The target is a type II toxin-antitoxin system RelE/ParE family toxin from Betaproteobacteria.

Target sequence: MQWKFKTYVSPTGRAEVQDEIDALEVEVSIGFQVRIRYLATTPKNDWKKPHARKLQGVKDVYEIRFKANGVEFRPLGYFGPNEGEFTILIWAYKKQDIYDPANAIKSADKRRKQIVEGKGECTDLQIDGVNFPPIEE

Starting minibinder: SEEEKIKFLKKLYEELKNLTSEELEKEDDKRFEIAVKILLILYKLKAKSKNPEEVKQIIEDTMENYISILRLIAEIYDEENQ

Computed backbone of the complex, before any changes:
Amino acid sequence: MQWKFKTYVSPTGRAEVQDEIDALEVEVSIGFQVRIRYLATTPKNDWKKPHARKLQGVKDVYEIRFKANGVEFRPLGYFGPNEGEFTILIWAYKKQDIYDPANAIKSADKRRKQIVEGKGECTDLQIDGVNFPPIEE
Amino acid sequence: SEEEKIKFLKKLYEELKNLTSEELEKEDDKRFEIAVKILLILYKLKAKSKNPEEVKQIIEDTMENYISILRLIAEIYDEENQ
Repeated sequence: MQWKFKTYVSPTGRAEVQDEIDALEVEVSIGFQVRIRYLATTPKNDWKKPHARKLQGVKDVYEIRFKANGVEFRPLGYFGPNEGEFTILIWAYKKQDIYDPANAIKSADKRRKQIVEGKGECTDLQIDGVNFPPIEE
Repeated sequence: SEEEKIKFLKKLYEELKNLTSEELEKEDDKRFEIAVKILLILYKLKAKSKNPEEVKQIIEDTMENYISILRLIAEIYDEENQ
């Protein structure tokens, strides 16, 4: 089983999360790719520390956890909208145990609801213009 | 030369494997730094290589090794938090 990764697209059609990922320093992007490849073959019940975590106080939001260049990155997402999919809702990191952006969790919750309600969309996660992770076969 | 770069990368790969077998949890930042350096060099080498399939295989082996380390770290974490 392999999760298909997607990124949030705003109601006005802006692919903000994909743009953040495209702008990553190459070292950070490689670290992200390794984490995503690992998590893509990880059952939902095993999305837990140290490489992921289900957030408390919000419905169905998970964080992906990786460190790169001394920064603790915490992209937030949820399992959906379709079966076998995980959508990254917002790009975030932690500084001294505080999310940046500070409203990351609220924004993730709002963006998840937008997708569920049909007001927001998502698109396949791409690295260098190609879906990531690559389809196994 | 490309051959010298490949030989150097194979030495770094063996160093990465040795570190992971001995200091799995304590050296996560160090393993990450080495793995990222290896992968960055390999991606640049693949783009310019006369033999991209060999470089591709080394990239895949390096990725699989690091993913296996992430899996072992998760297993140790689970045991410590039982």

All structures here are modeled, and every effect on binding is a prediction, not a measurement.

The first design carries V36→A, which is computed to be unfavorable. In helix 2 of the binder, V36 rests against target E27, and with alanine the complex can no longer be placed reliably. The branched side chain probably fills space that a methyl group cannot, and valine is retained.

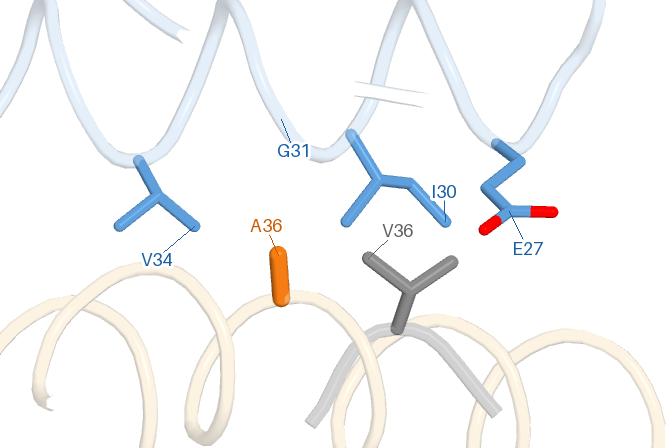
V36→A near target E27, I30, G31 and V34, with the old side chain in gray, the new one in orange and target residues in blue. The close-ups each come from a single predicted structure, whose polar contacts are dashed; the description keeps to bonds found in a majority of the models.

L40→D, one turn further along, is expected to make little difference. Leucine lies against target V26 and I30, whereas aspartate reaches V26 but not I30 and brings its negative charge close to target E27. The position appears tolerant despite this mismatch, and the parent sequence stays unchanged.

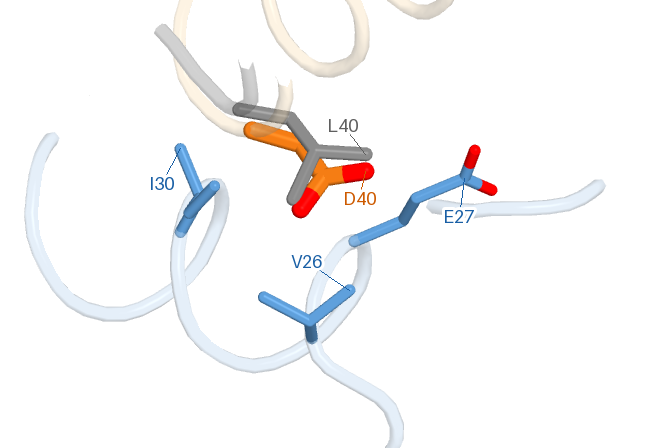
L40→D beside target V26, E27 and I30.

The pair D29→Y/R71→M is expected to hurt. Binder D29 forms a salt bridge with target K67, while R71, in helix 3, leans on target Y38. With both charges removed, no dependable binding mode emerges. Either substitution could be responsible, and neither is kept.

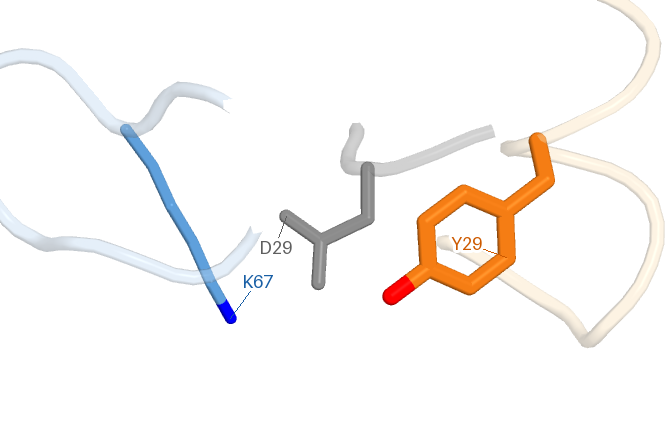
D29→Y near target K67, with the variant laid onto the earlier design's pose.

For F32→V/E53→T, the computed outcome is essentially neutral. Binder F32 touches target G31 and A68, which the shorter valine fails to hold, and position 53 has no stable contact in either form. The ring seems to contribute little in this arrangement. The pair is set aside.

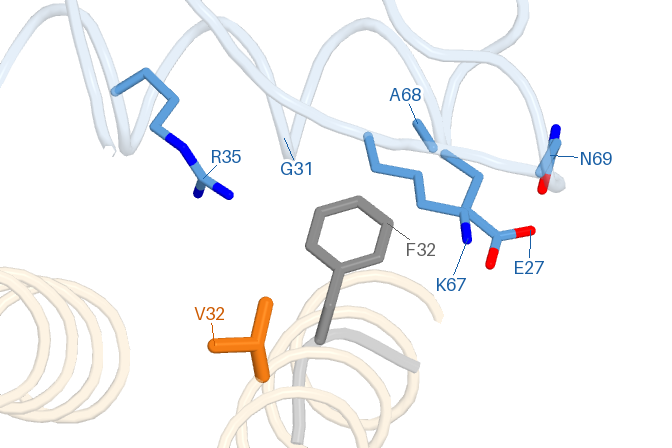
F32→V near target E27, G31, R35, K67 and A68.

L70→N is computed to be strongly favorable and becomes the parent sequence. In helix 3, leucine lies against target R35, Y38 and H51 and hydrogen-bonds to H51 through the backbone; asparagine keeps only Y38. The binder also shifts: its E25 and D28 meet target P50, its F32 meets target V34, and its Y77 leaves target K49 and P50. The local contacts do not explain the gain, which may come from this reseating.

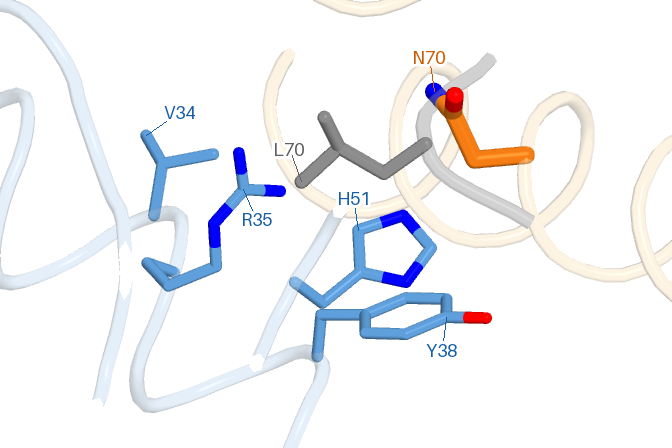
L70→N among target V34, R35, Y38 and H51.

With M63→F, predicted binding is about the same. Methionine in helix 3 covers target V34 and R37, and phenylalanine extends this coverage to Q33. Either nonpolar side chain seems adequate, and methionine remains.

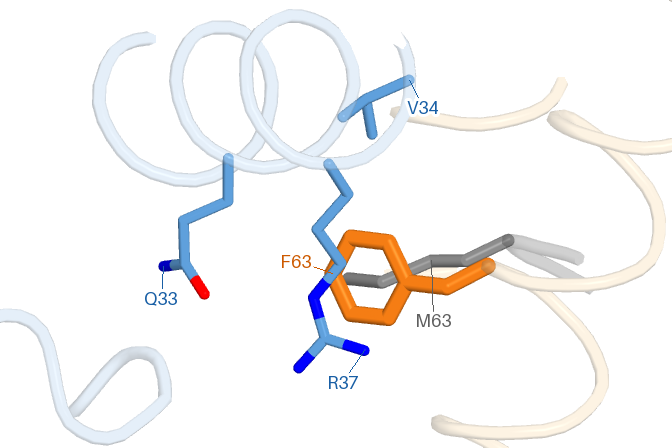
M63→F against target Q33, V34 and R37.

Y43→I is computed to have no appreciable effect. Isoleucine in helix 2 preserves the tyrosine's contact with target I30 and adds target N131 and F132, the latter also meeting binder I59 and M63. Meanwhile binder L40 parts from target E27, and binder E60 loses its salt bridge to target R37. These changes may offset one another, and the substitution is not adopted.

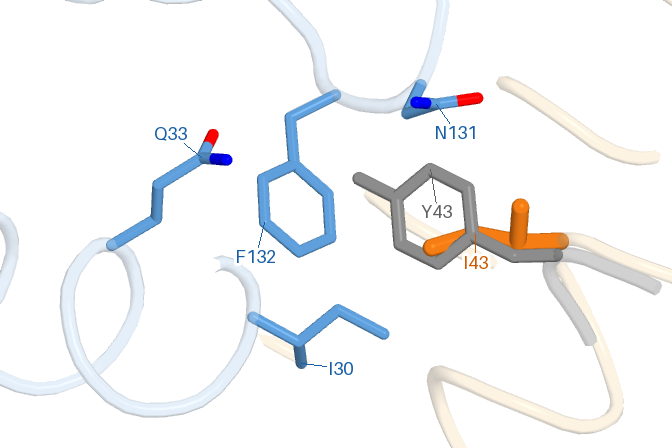
Y43→I near target I30, Q33, N131 and F132.

The design with I67→K/N70→W is expected to hurt binding severely. Binder I67 sits against target R37 and Y38, and N70 also meets Y38, but the variant has no reliable bound arrangement. Lysine may be repelled by R37, or tryptophan may crowd the space beside Y38. The two cannot be separated, and both are discarded.

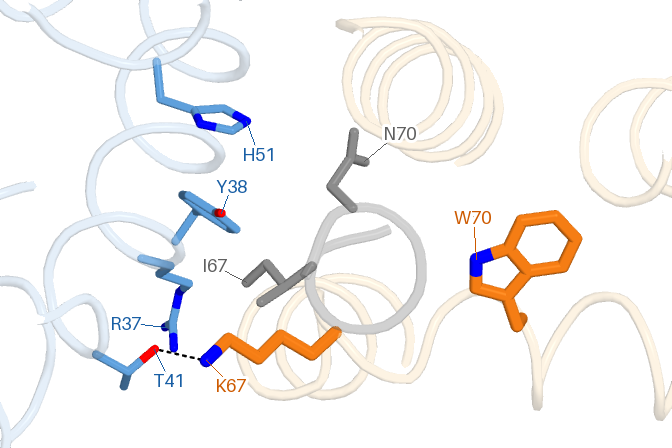
I67→K/N70→W near target R37, Y38, T41 and H51.

I38→K/A74→S is expected to help, and both substitutions enter the parent sequence. Binder position 38 has no lasting target contact before or after. In helix 3, A74 only grazes target Y38, whereas the serine hydroxyl hydrogen-bonds to it; binder V36 also gains contact with target G31. The new bond is a plausible cause, although a contribution from lysine cannot be excluded.

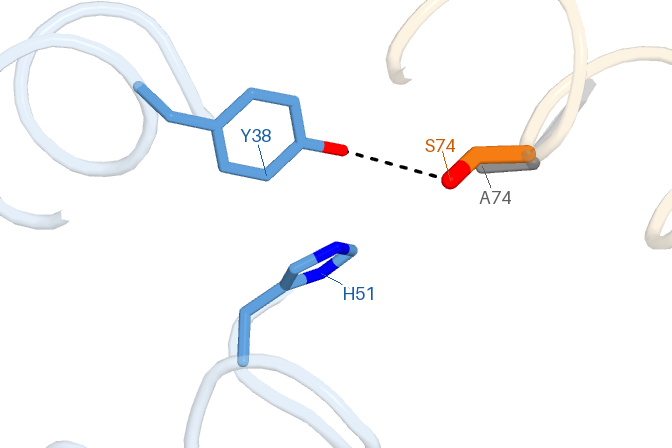
A74→S beside target Y38 and H51.

Little net change is computed for R71→L/D78→E. Binder R71 lies on target Y38 and hydrogen-bonds to its backbone and to T41 and T42, while leucine merely brushes Y38. Glutamate, like aspartate, pairs with target K48 near the like-charged D46. Elsewhere, binder D28, D29 and I73 gain contacts while E25 and Y66 lose some. The arginine's bonds appear dispensable in this setting, but the pair is not carried forward.

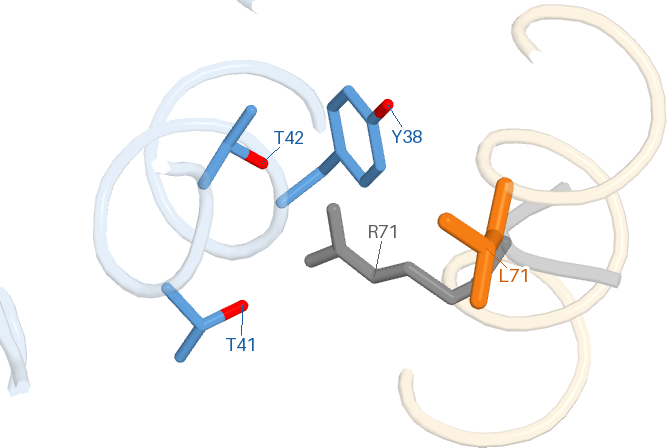
R71→L near target Y38, T41 and T42.

D28→P is computed to be highly unfavorable. The aspartate forms a salt bridge with target R35 and touches P50, and with proline the model finds no convincing complex. Proline removes the charge and, lacking a backbone NH, may also distort helix 2. Aspartate stays.

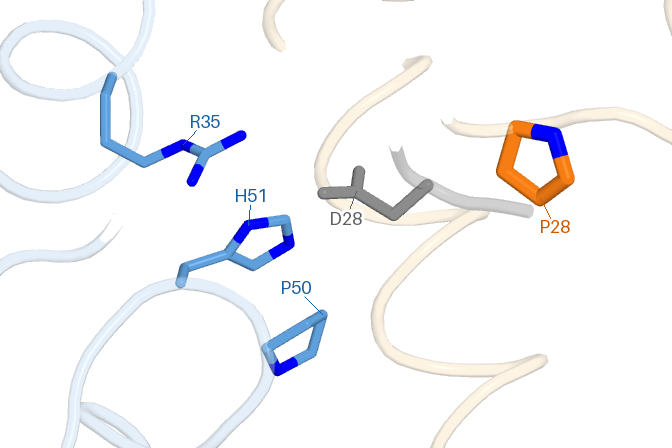
D28→P near target R35, P50 and H51.

D78→L is expected neither to help nor to hurt. Binder D78 is attracted to target K48 but lies near the acidic D46, and leucine scarcely reaches either. Losing an attraction and a repulsion together may leave the balance intact. The parent sequence is retained.

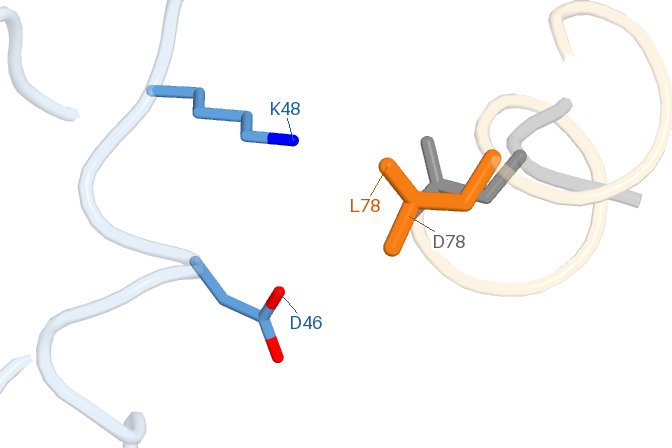
D78→L near target D46 and K48.

Together, K37→V/E60→Y are computed to be very unfavorable and are dropped. Binder K37 and E60 form salt bridges with target E27 and R37, respectively; valine holds no contact, and tyrosine simply rests on R37. Binder V36 and L40 also lose target G31 and V26, and binder D78 its bridge to K48. Charge pairing may matter here, although the E60 bridge disappeared without penalty under Y43→I, so its loss alone is an unlikely explanation.

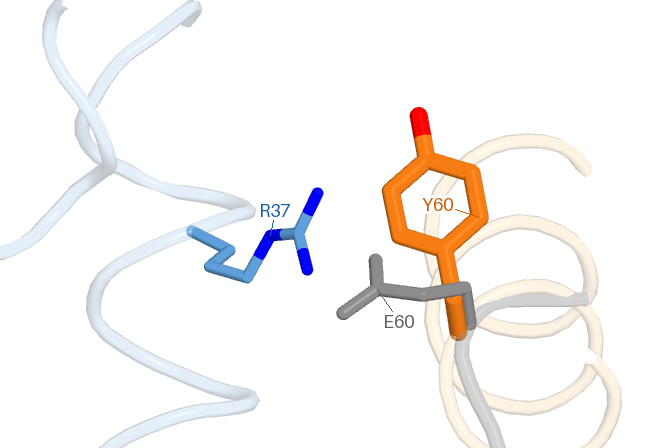
E60→Y beside target R37.

I67→Y leaves computed binding roughly level. Tyrosine meets target R37 and Y38 just as isoleucine does, suggesting room for a larger uncharged side chain. Binder D28, D29 and I73 gain contacts, while E25 leaves target P50 and E60 again loses its salt bridge. Isoleucine is kept.

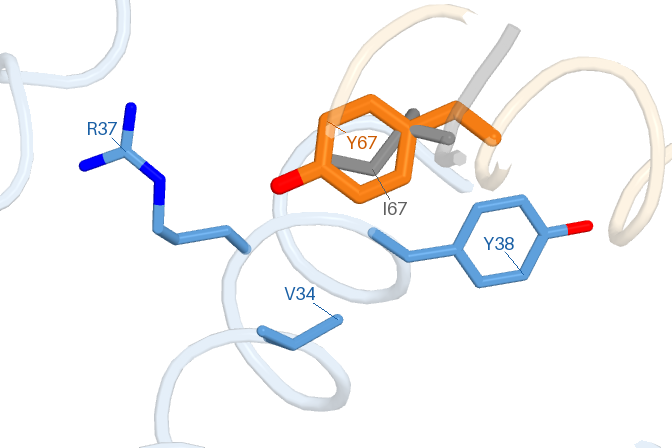
I67→Y against target V34, R37 and Y38.

F32→Q is expected to help substantially, and this design becomes the parent sequence. Binder F32 lies among target G31, V34, R35 and F66. Glutamine maintains contact with G31 and F66 while hydrogen-bonding to R35 and the backbone of G31. New hydrogen bonds also link binder D28 to target H51 and binder N70 to target R35, and binder D29 meets target K67. Binder V36 releases G31, and binder Y66 releases V34 and R35. The amide probably satisfies polar groups that neither phenylalanine nor valine can bond with.

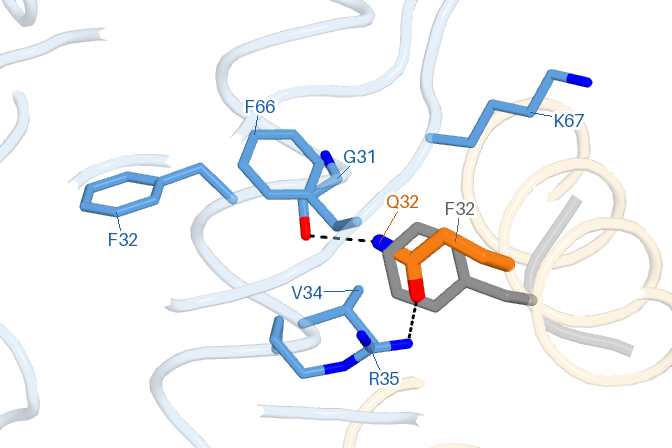
F32→Q among target G31, V34, R35, F66 and K67.

The combination D28→N/R71→Y is computed to be unfavorable and is not retained. Asparagine preserves the contacts with target P50 and H51 but gives up the salt bridge to R35. Tyrosine hardly reaches target Y38 and lacks the arginine's hydrogen bond to T41. Binder S74 also loses a bond to target K48, though Q32 and Y66 gain contacts. Since leucine at 71 was tolerated in an earlier pair, the missing charge at 28 is the likelier cause, but no design isolates it.

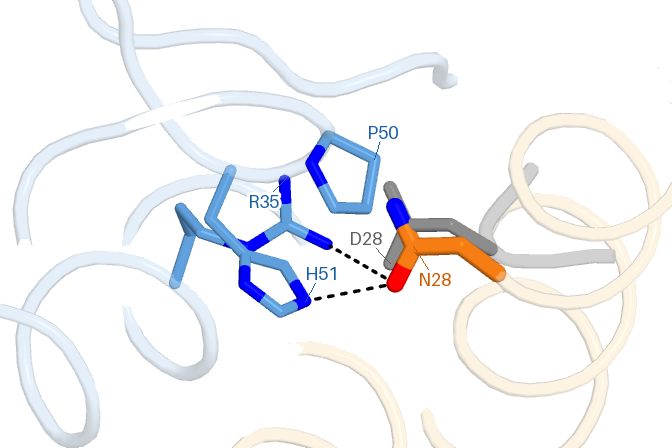
D28→N near target R35, P50 and H51.

S68→A is computed to be neutral. Neither side chain at this helix 3 position makes a persistent target contact, which fits the lack of effect, and serine remains.

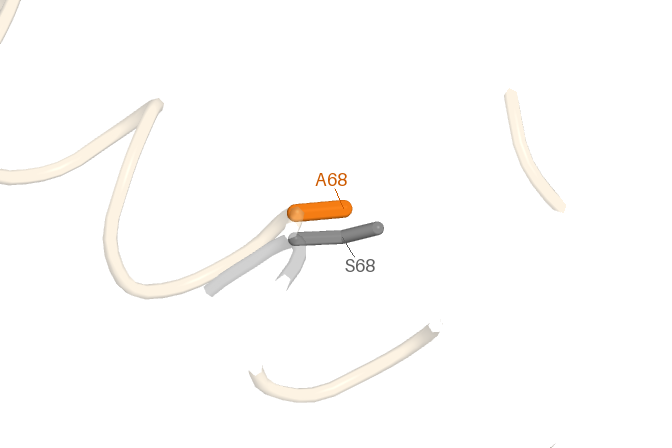
S68→A, with no target residue close enough to be drawn.

The best design overall carries F32→Q/I38→K/L70→N/A74→S. It has a confidently modeled interface and is predicted to bind far better than the starting minibinder.

Final sequence: SEEEKIKFLKKLYEELKNLTSEELEKEDDKRQEIAVKKLLILYKLKAKSKNPEEVKQIIEDTMENYISINRLISEIYDEENQ

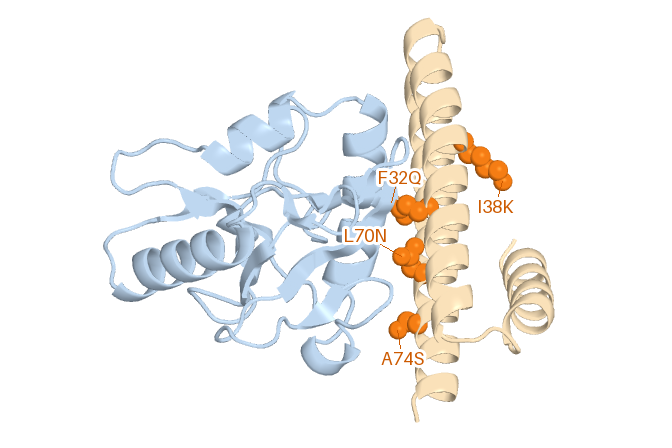
The whole final complex, with the target in pale blue, the binder in pale orange and side chains that differ from the start as orange spheres.

Against this target, the predictions favor a polar cluster around target R35 and H51, supported by nonpolar packing. The clearest gains come from amides at binder positions 32 and 70: Q32 bonds to R35 and the G31 backbone, and N70, in the best design, bonds to R35 and H51. An acidic residue at 28 appears to complete the cluster. A small hydroxyl at 74 may add to it, although serine arrived together with K38 and its partner changes from target Y38 to K48.

Around this center, binder V36, L39, L40 and Y43 cover the target helix near I30, while M63 and I67 cover V34, R37 and Y38. Valine is preferred to alanine at 36, and uncharged side chains of medium or large size suit 63 and 67. Positions 40, 43, 68 and 78 tolerate the substitutions tried, and extra contact alone brings no assured gain.

The predictions argue against proline at 28 and against shrinking 36. They also disfavor D29→Y/R71→M, I67→K/N70→W, K37→V/E60→Y and D28→N/R71→Y, though only as pairs. Each removes a charge or introduces one beside a like charge, so keeping the binder's charges complementary to target E27, R35, R37 and K67 is the cautious choice.